# Side-chain swaps in an antibody Fv against an acyl carrier protein

The starting design was an antibody Fv modelled against an acyl carrier protein from Streptomycetaceae.

Target: MEDVYTRLVELLTSTFGLDADSISPTSTLSALELDSLALVELSVAAQEEFEVSIEDNEMEPESTVGQAAEIISQKMVTVR

Starting design: VH: QVQLQQPGTELVNPGASLKMSCKTSGYTFTKYQIHWVKQTPGQGLEWIGAIYPGNGGTSYSQKFKGKATLTTDTSSSTAYMQLSSLTSEDSAVYYCARLFFFEGTYWGQGTSVTVSS VL: QIVLTQSPSSLAVSVGEKVTLSCKSSQSLQMSGSKESALAWYQQKSGRSPKLLLHWASIRASGVPDRFTGSGSGTDFTLTISSVKAEDLAVYYCQQYYDSPYTFGGGTKLEIK

Folding the sequences together gives this model.
Amino acid sequence: MEDVYTRLVELLTSTFGLDADSISPTSTLSALELDSLALVELSVAAQEEFEVSIEDNEMEPESTVGQAAEIISQKMVTVR
Amino acid sequence: QVQLQQPGTELVNPGASLKMSCKTSGYTFTKYQIHWVKQTPGQGLEWIGAIYPGNGGTSYSQKFKGKATLTTDTSSSTAYMQLSSLTSEDSAVYYCARLFFFEGTYWGQGTSVTVSS
Amino acid sequence: QIVLTQSPSSLAVSVGEKVTLSCKSSQSLQMSGSKESALAWYQQKSGRSPKLLLHWASIRASGVPDRFTGSGSGTDFTLTISSVKAEDLAVYYCQQYYDSPYTFGGGTKLEIK
């Protein structure tokens, strides 16, 4: 969880100019003022950063940063 | 309604292998990890590992590497755990669980495994 | 791996009393740049599977009564039951999901006098 959360916060700050101190696991994406275009951009950036597939309903305005990190983290496992 | 169904009891001989099932319903099986947890009276809850059915990827506690093997069958929405080379120390209740905290956790009723001579 | 130590190991209280249960982590569970910690609390009644009470140390899961509250961050965490009911007889576990393996505490058994 921690590695994914930290990298997601870095992605939010670098891509959208957000203040890292304003982001917490309970922050909703809408509370960070990300509009529909920003959410698409975030999804694309996260899929590239983490090398995972992200579906449209997995990053919504109601989603928290912690929830998004949880979605990504569960997809980042060692394939045997 | 999300449900995880496990067999209630398994009686097995020392040295054998056991593959137990966790049949899921009420959600999209491939979207969430299934976690496996061992419970004994003296050691409480121990995390064994998890599998993500979407890609088959696994993560294991070091203690259970070589003991437990996690697999899935996406056509039946069923997760499996195989325990190898059983000893009396493997006698326990084993849970499968969907641990995605934002949407709540869902646990099977547990499989009680008894390893006897 | 991260070790979680729960105390007391057991206690007995009367209905209506306030109960405070401790979970201490061998390392910080606090997310970088945040105040929140990756800790969950479970209730397990005899013969049943665990039930989630709290996640992120203090967020109640759906359907959990407000008499259950969580506090703490970093390494020291507390579960408080403000007015114990007879149905609260159970073992309470903490679990960290900061880093794999996602270890549990040893549990606290709550008995009702």

The heavy chain sat along the target helix running through Gln67, Glu70, Ile71, Gln74 and Lys75, and reached the following loop at Thr78. The light chain covered the target's N-terminus and its loop residue Pro25. All structures, and all verdicts on whether a swap helped, hurt or left binding alone, came from computation rather than experiment. Residues are numbered sequentially along each chain.

## Light-chain Glu36 to Thr and Tyr98 to His

Light-chain Glu36 rested against target Pro25, while light-chain Tyr98 touched target Glu2 and formed backbone-to-backbone hydrogen bonds with Met1 and Glu2. The Thr36/His98 mutant ranked far lower than the start. Thr36 still met Pro25, and His98 kept the Glu2 contacts but lost the bond to Met1. A looser hold on the N-terminus may have contributed, though neither swap was tested alone.

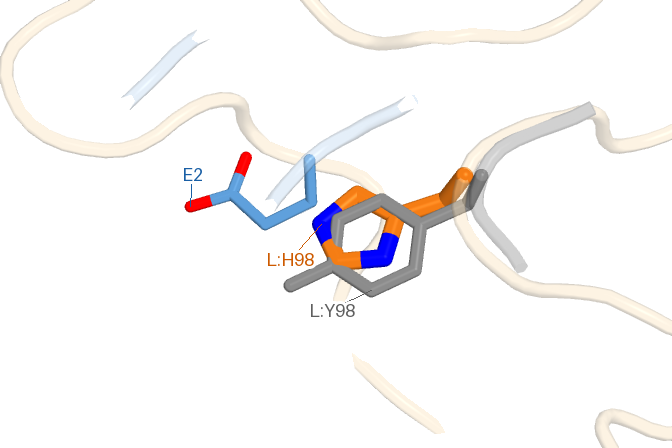
Light-chain Tyr98 to His beside target Glu2, with the old side chain gray, the new one orange and the target blue. Only one of the repeated predictions is pictured each time, with dashes for its possible hydrogen bonds; the text counts only contacts that most of the models share.

## Heavy-chain Asn55 to Met

Heavy-chain Asn55, in CDR-H2, hydrogen-bonded to the backbone of target Lys75. Swapping it for Met was predicted to diminish binding. Methionine only grazed target Lys75 and Val79, and having no amide, it probably could not replace the polar link.

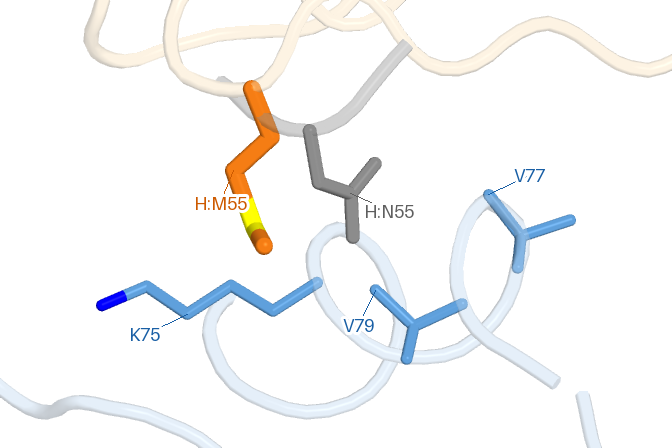
Heavy-chain Asn55 to Met, with target Lys75, Val77 and Val79.

## Heavy-chain Gln33 to Glu

Heavy-chain Gln33, in CDR-H1, lay against target Gln74 and hydrogen-bonded to it through both backbone and side chain. With Glu here, predicted binding was reduced. The side-chain bond to the Gln74 backbone disappeared, probably because a carboxylate, although shaped like an amide, cannot donate a hydrogen bond to a carbonyl.

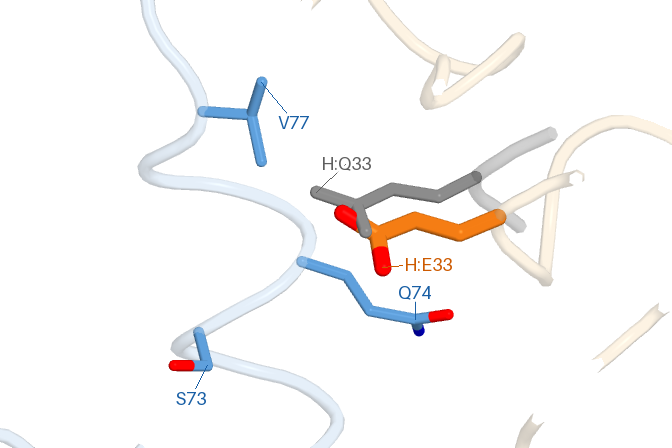
Heavy-chain Gln33 to Glu, with target Ser73, Gln74 and Val77.

## Heavy-chain Gln33 to Pro

The same glutamine, bonded to target Gln74, was next replaced by Pro. This mutant was expected to be a much weaker binder. Proline, which lacks a backbone NH, touched Gln74 without hydrogen bonding. Heavy-chain Lys31 and Asn55 also lost their bonds to target Gln74 and Lys75, suggesting that the disturbance spread.

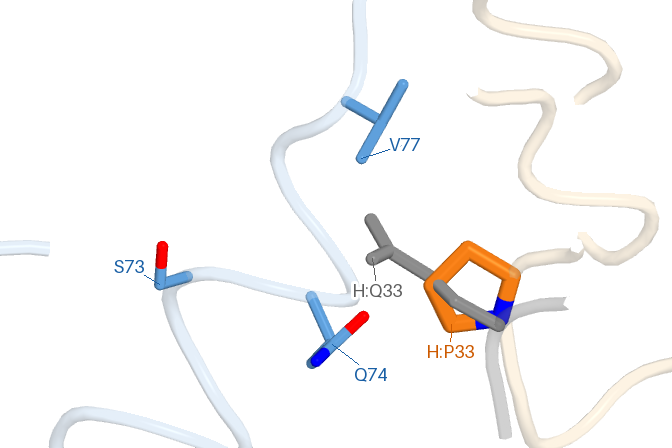
Heavy-chain Gln33 to Pro, with target Ser73, Gln74 and Val77.

## Heavy-chain Phe100 to Tyr and light-chain Glu36 to Asp

Heavy-chain Phe100, in CDR-H3, lay across target Gln67, Glu70, Ile71 and Gln74, and light-chain Glu36 touched target Pro25. Changing them to Tyr and Asp gave a mutant that ranked lower. Asp36 stayed on Pro25. Tyr100 hydrogen-bonded to the Gln67 backbone but left Gln74, which also lost its bond from heavy-chain Lys31. Accommodating the hydroxyl may have displaced the ring, although the swaps' effects were not separated.

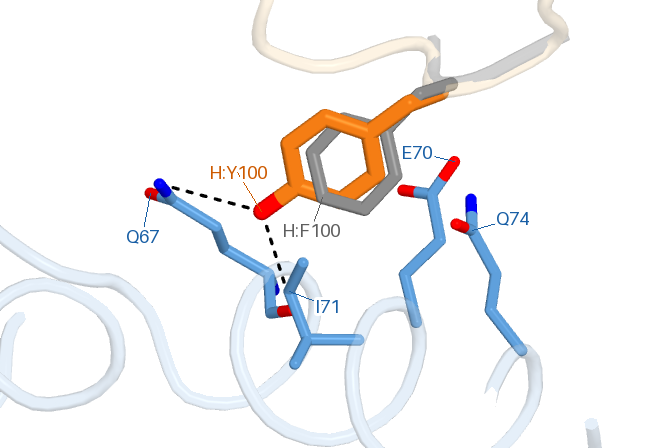
Heavy-chain Phe100 to Tyr, with target Gln67, Glu70, Ile71 and Gln74.

## Heavy-chain Thr58 to Asn and light-chain Met31 to Asp

Heavy-chain Thr58 paired its backbone with that of target Thr78, and light-chain Met31, in CDR-L1, nestled against target Met1, Glu2 and Tyr5. Together, Asn58 and Asp31 were predicted to boost binding, and this mutant became the working design.

Asn58 preserved the backbone pairing. Asp31 hydrogen-bonded to target Thr6 and, through its backbone, to Glu2, while light-chain Ser34 replaced Ser32 as a partner of Glu2. These polar contacts may have outweighed the cost of placing an acid near target Glu2 and Asp3, but this mutant alone could not assign the credit.

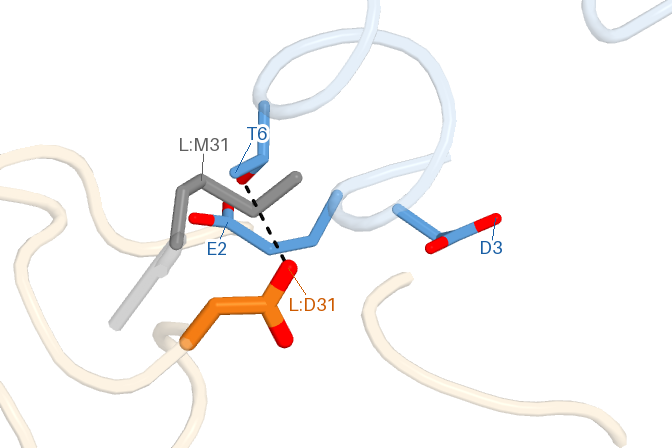
Light-chain Met31 to Asp, with target Glu2, Asp3 and Thr6 and the old binder laid onto the new pose.

## Heavy-chain Tyr32 to His and Phe100 to Tyr

Heavy-chain Tyr32 only brushed target Gln74, whereas Phe100 spanned the target helix from Gln67 to Gln74. The His32/Tyr100 mutant ranked lower than the working design. His32 hydrogen-bonded to Gln74, Tyr100 did so to Gln67, and heavy-chain Lys31 gained a salt bridge with target Glu55. However, the ring at 100 again left Gln74, and heavy-chain Lys31 and Asn55 lost their bonds to the helix. The new polar contacts apparently did not repay these losses.

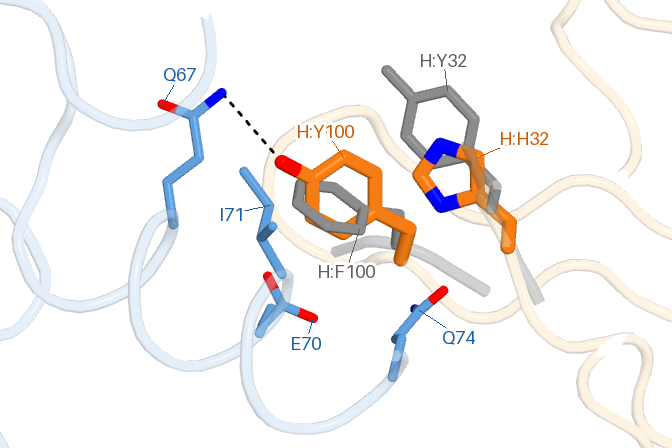
Heavy-chain Tyr32 to His and Phe100 to Tyr, with target Gln67, Glu70, Ile71 and Gln74.

## Heavy-chain Phe102 to Gly

In the working design, heavy-chain Phe102 contacted target Pro25, Thr26, Thr64, Gly66 and Gln67, and its backbone bonded to Glu70. Predicted binding was improved by the swap to Gly, which was carried forward. Gly102 gave up the ring's packing but kept the Glu70 bond and added a backbone bond to Gln67. Less bulk and more flexibility probably let the CDR-H3 backbone settle against the helix.

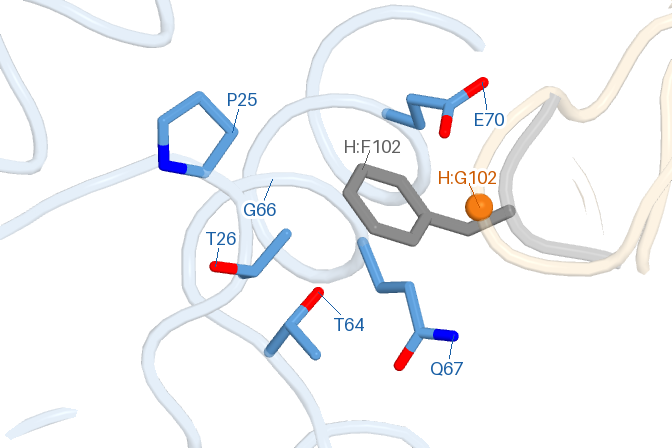
Heavy-chain Phe102 to Gly, with target Pro25, Thr26, Thr64, Gly66, Gln67 and Glu70.

## Heavy-chain Gln33 to Leu and light-chain Asp31 to Leu

Heavy-chain Gln33 held target Gln74, and light-chain Asp31 touched target Glu2 close to Asp3. Leucine at both positions was predicted to diminish binding sharply. The complex could not be modelled reliably, so its contacts were unknown. Leucine cannot reproduce the glutamine's side-chain hydrogen bond, but either swap could have been responsible.

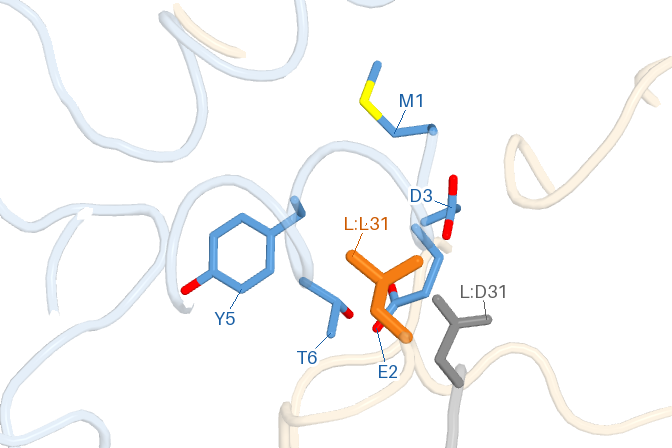
Light-chain Asp31 to Leu, laid onto the earlier pose, with target Met1, Glu2, Asp3, Tyr5 and Thr6.

## Heavy-chain Asn55 to Val and light-chain Trp56 to Asp

Heavy-chain Asn55 bonded to target Lys75 and touched Val79, while light-chain Trp56, in CDR-L2, covered target Met1, Tyr5 and Pro25. The Val55/Asp56 mutant ranked far lower. No trustworthy placement emerged. Plausibly, valine forfeited the hydrogen bond, while a small charged aspartate was a poor match for a largely nonpolar patch.

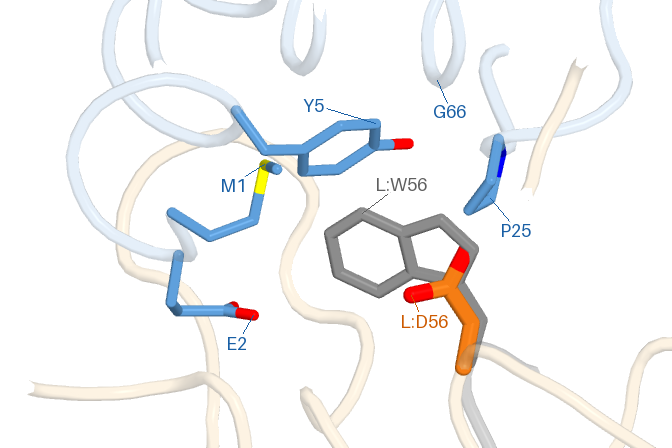
Light-chain Trp56 to Asp, laid onto the earlier pose, with target Met1, Glu2, Tyr5, Pro25 and Gly66.

## Heavy-chain Asn58 to Thr

Heavy-chain Asn58, paired with the backbone of target Thr78, was returned to Thr. Predicted binding was essentially unchanged, and the working design kept Asn. Threonine made the same backbone bond, which suggested that the earlier joint gain came mainly from light-chain Met31 to Asp.

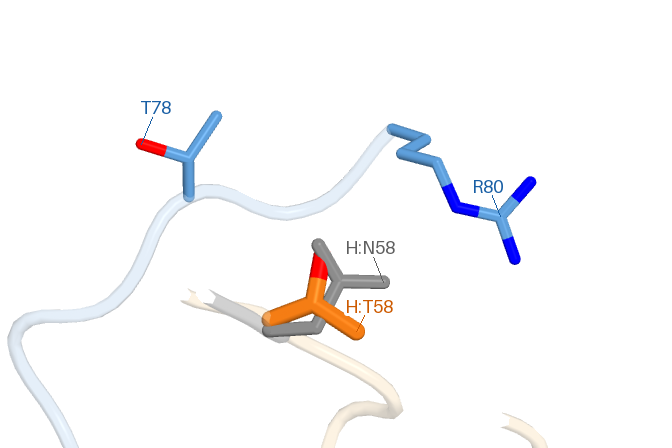
Heavy-chain Asn58 to Thr, with target Thr78 and Arg80.

## Heavy-chain Phe100 to Pro

Proline replaced heavy-chain Phe100, whose ring covered target Gln67, Glu70, Ile71 and Gln74. The result was expected to be a far weaker binder. Its position on the target was uncertain, but removing the aromatic surface and constraining the CDR-H3 backbone were both plausible causes.

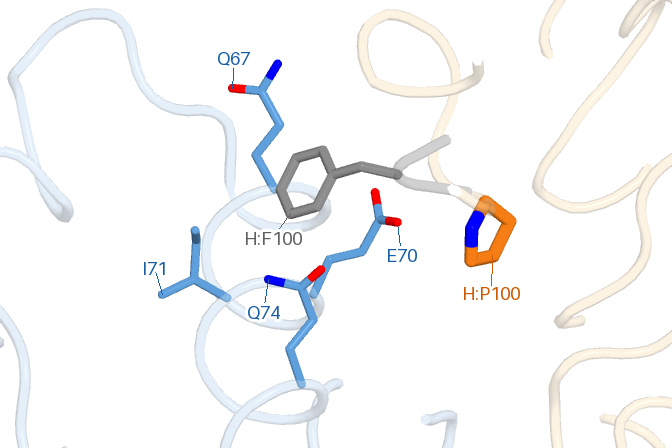
Heavy-chain Phe100 to Pro, laid onto the earlier pose, with target Gln67, Glu70, Ile71 and Gln74.

## Heavy-chain Phe100 to Tyr

Heavy-chain Phe100, on that same stretch of helix, was now swapped for Tyr by itself. Predicted binding was greatly reduced. Tyr100 bonded to the backbone of target Gln67 but lost contact with Gln74, and heavy-chain Lys31 lost its backbone bond to Gln74. Every Tyr100 mutant shared these losses, implying that the hydroxyl was accommodated at the expense of the fit around Gln74.

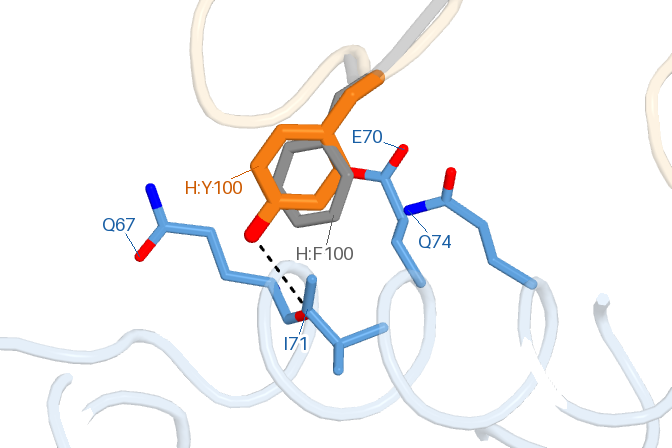
Heavy-chain Phe100 to Tyr, with target Gln67, Glu70, Ile71 and Gln74.

## Heavy-chain Asn55 to Trp

Heavy-chain Asn55, bonded to the target Lys75 backbone beside Val79, was enlarged to Trp. The mutant ranked much lower. Trp55 lay against target Thr78, Val79 and Arg80, with a backbone bond to Arg80 and no bond to Lys75. Heavy-chain Asn58 slipped from target Thr78 to Val79, and heavy-chain Gln33 and Tyr52 lost contacts with Gln74. The bulky ring seemed to push the target's tail out of register.

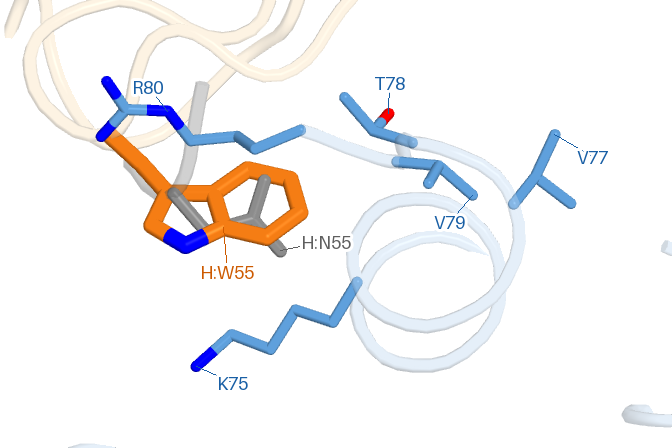
Heavy-chain Asn55 to Trp, with target Lys75, Val77, Thr78, Val79 and Arg80.

## Heavy-chain Leu99 to Ala

Heavy-chain Leu99 made only glancing contact with target Glu70. Shortening it to Ala was predicted to diminish binding substantially. Ala99 scarcely reached target Gln74, so direct contacts did not explain the drop. Heavy-chain Lys31, Asn55 and Asn58 lost contacts with target Gln74, Val79 and Thr78, respectively, suggesting that leucine supported the surrounding loops.

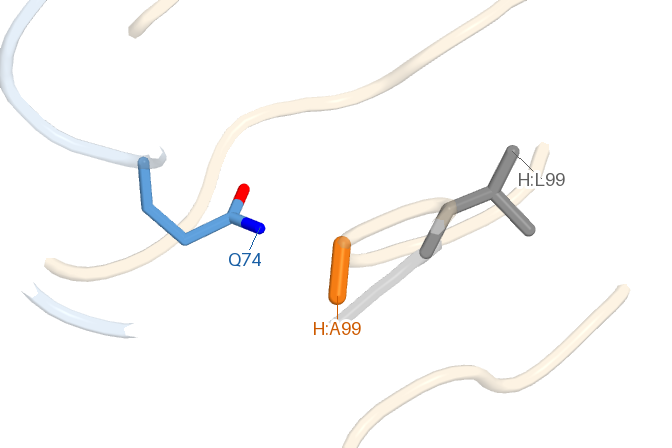
Heavy-chain Leu99 to Ala, with target Gln74 and the old binder laid onto the new pose.

## The final design

The best design carried heavy-chain Thr58 to Asn and Phe102 to Gly, with light-chain Met31 to Asp. It ranked far higher than the start, and its interface was predicted with confidence.

Final design: VH: QVQLQQPGTELVNPGASLKMSCKTSGYTFTKYQIHWVKQTPGQGLEWIGAIYPGNGGNSYSQKFKGKATLTTDTSSSTAYMQLSSLTSEDSAVYYCARLFFGEGTYWGQGTSVTVSS VL: QIVLTQSPSSLAVSVGEKVTLSCKSSQSLQDSGSKESALAWYQQKSGRSPKLLLHWASIRASGVPDRFTGSGSGTDFTLTISSVKAEDLAVYYCQQYYDSPYTFGGGTKLEIK

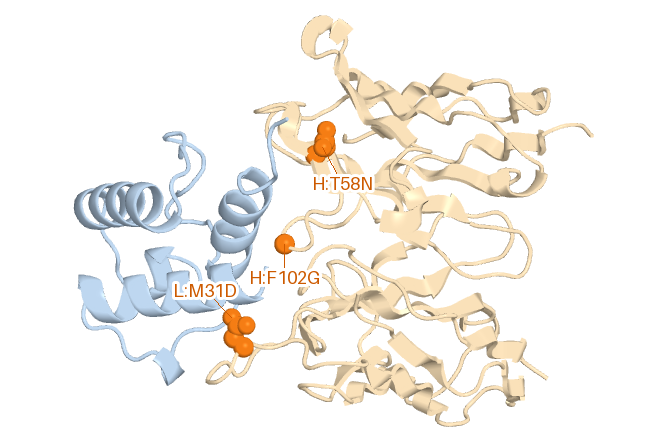
The final complex, with the target pale blue, the binder pale orange and side chains that differ from the start as orange spheres.

## What this target wants from a binder

The predictions favored a close fit around target Gln74 and Lys75. In the heavy chain, this meant an unsubstituted phenyl ring at 100, hydrogen-donating amides at 33 and 55, and a supporting leucine at 99. Glycine was preferred to phenylalanine at 102, while position 58 worked through its backbone and accepted Thr or Asn.

In the light chain, the predictions favored Asp31, Trp56 and Tyr98 around the target's N-terminus and Glu36 against its Pro25, though this evidence came from paired swaps. They argued against proline at heavy-chain 33 or 100, hydrophobic replacements for the amides, and new contacts gained by loosening the hold on target Gln74.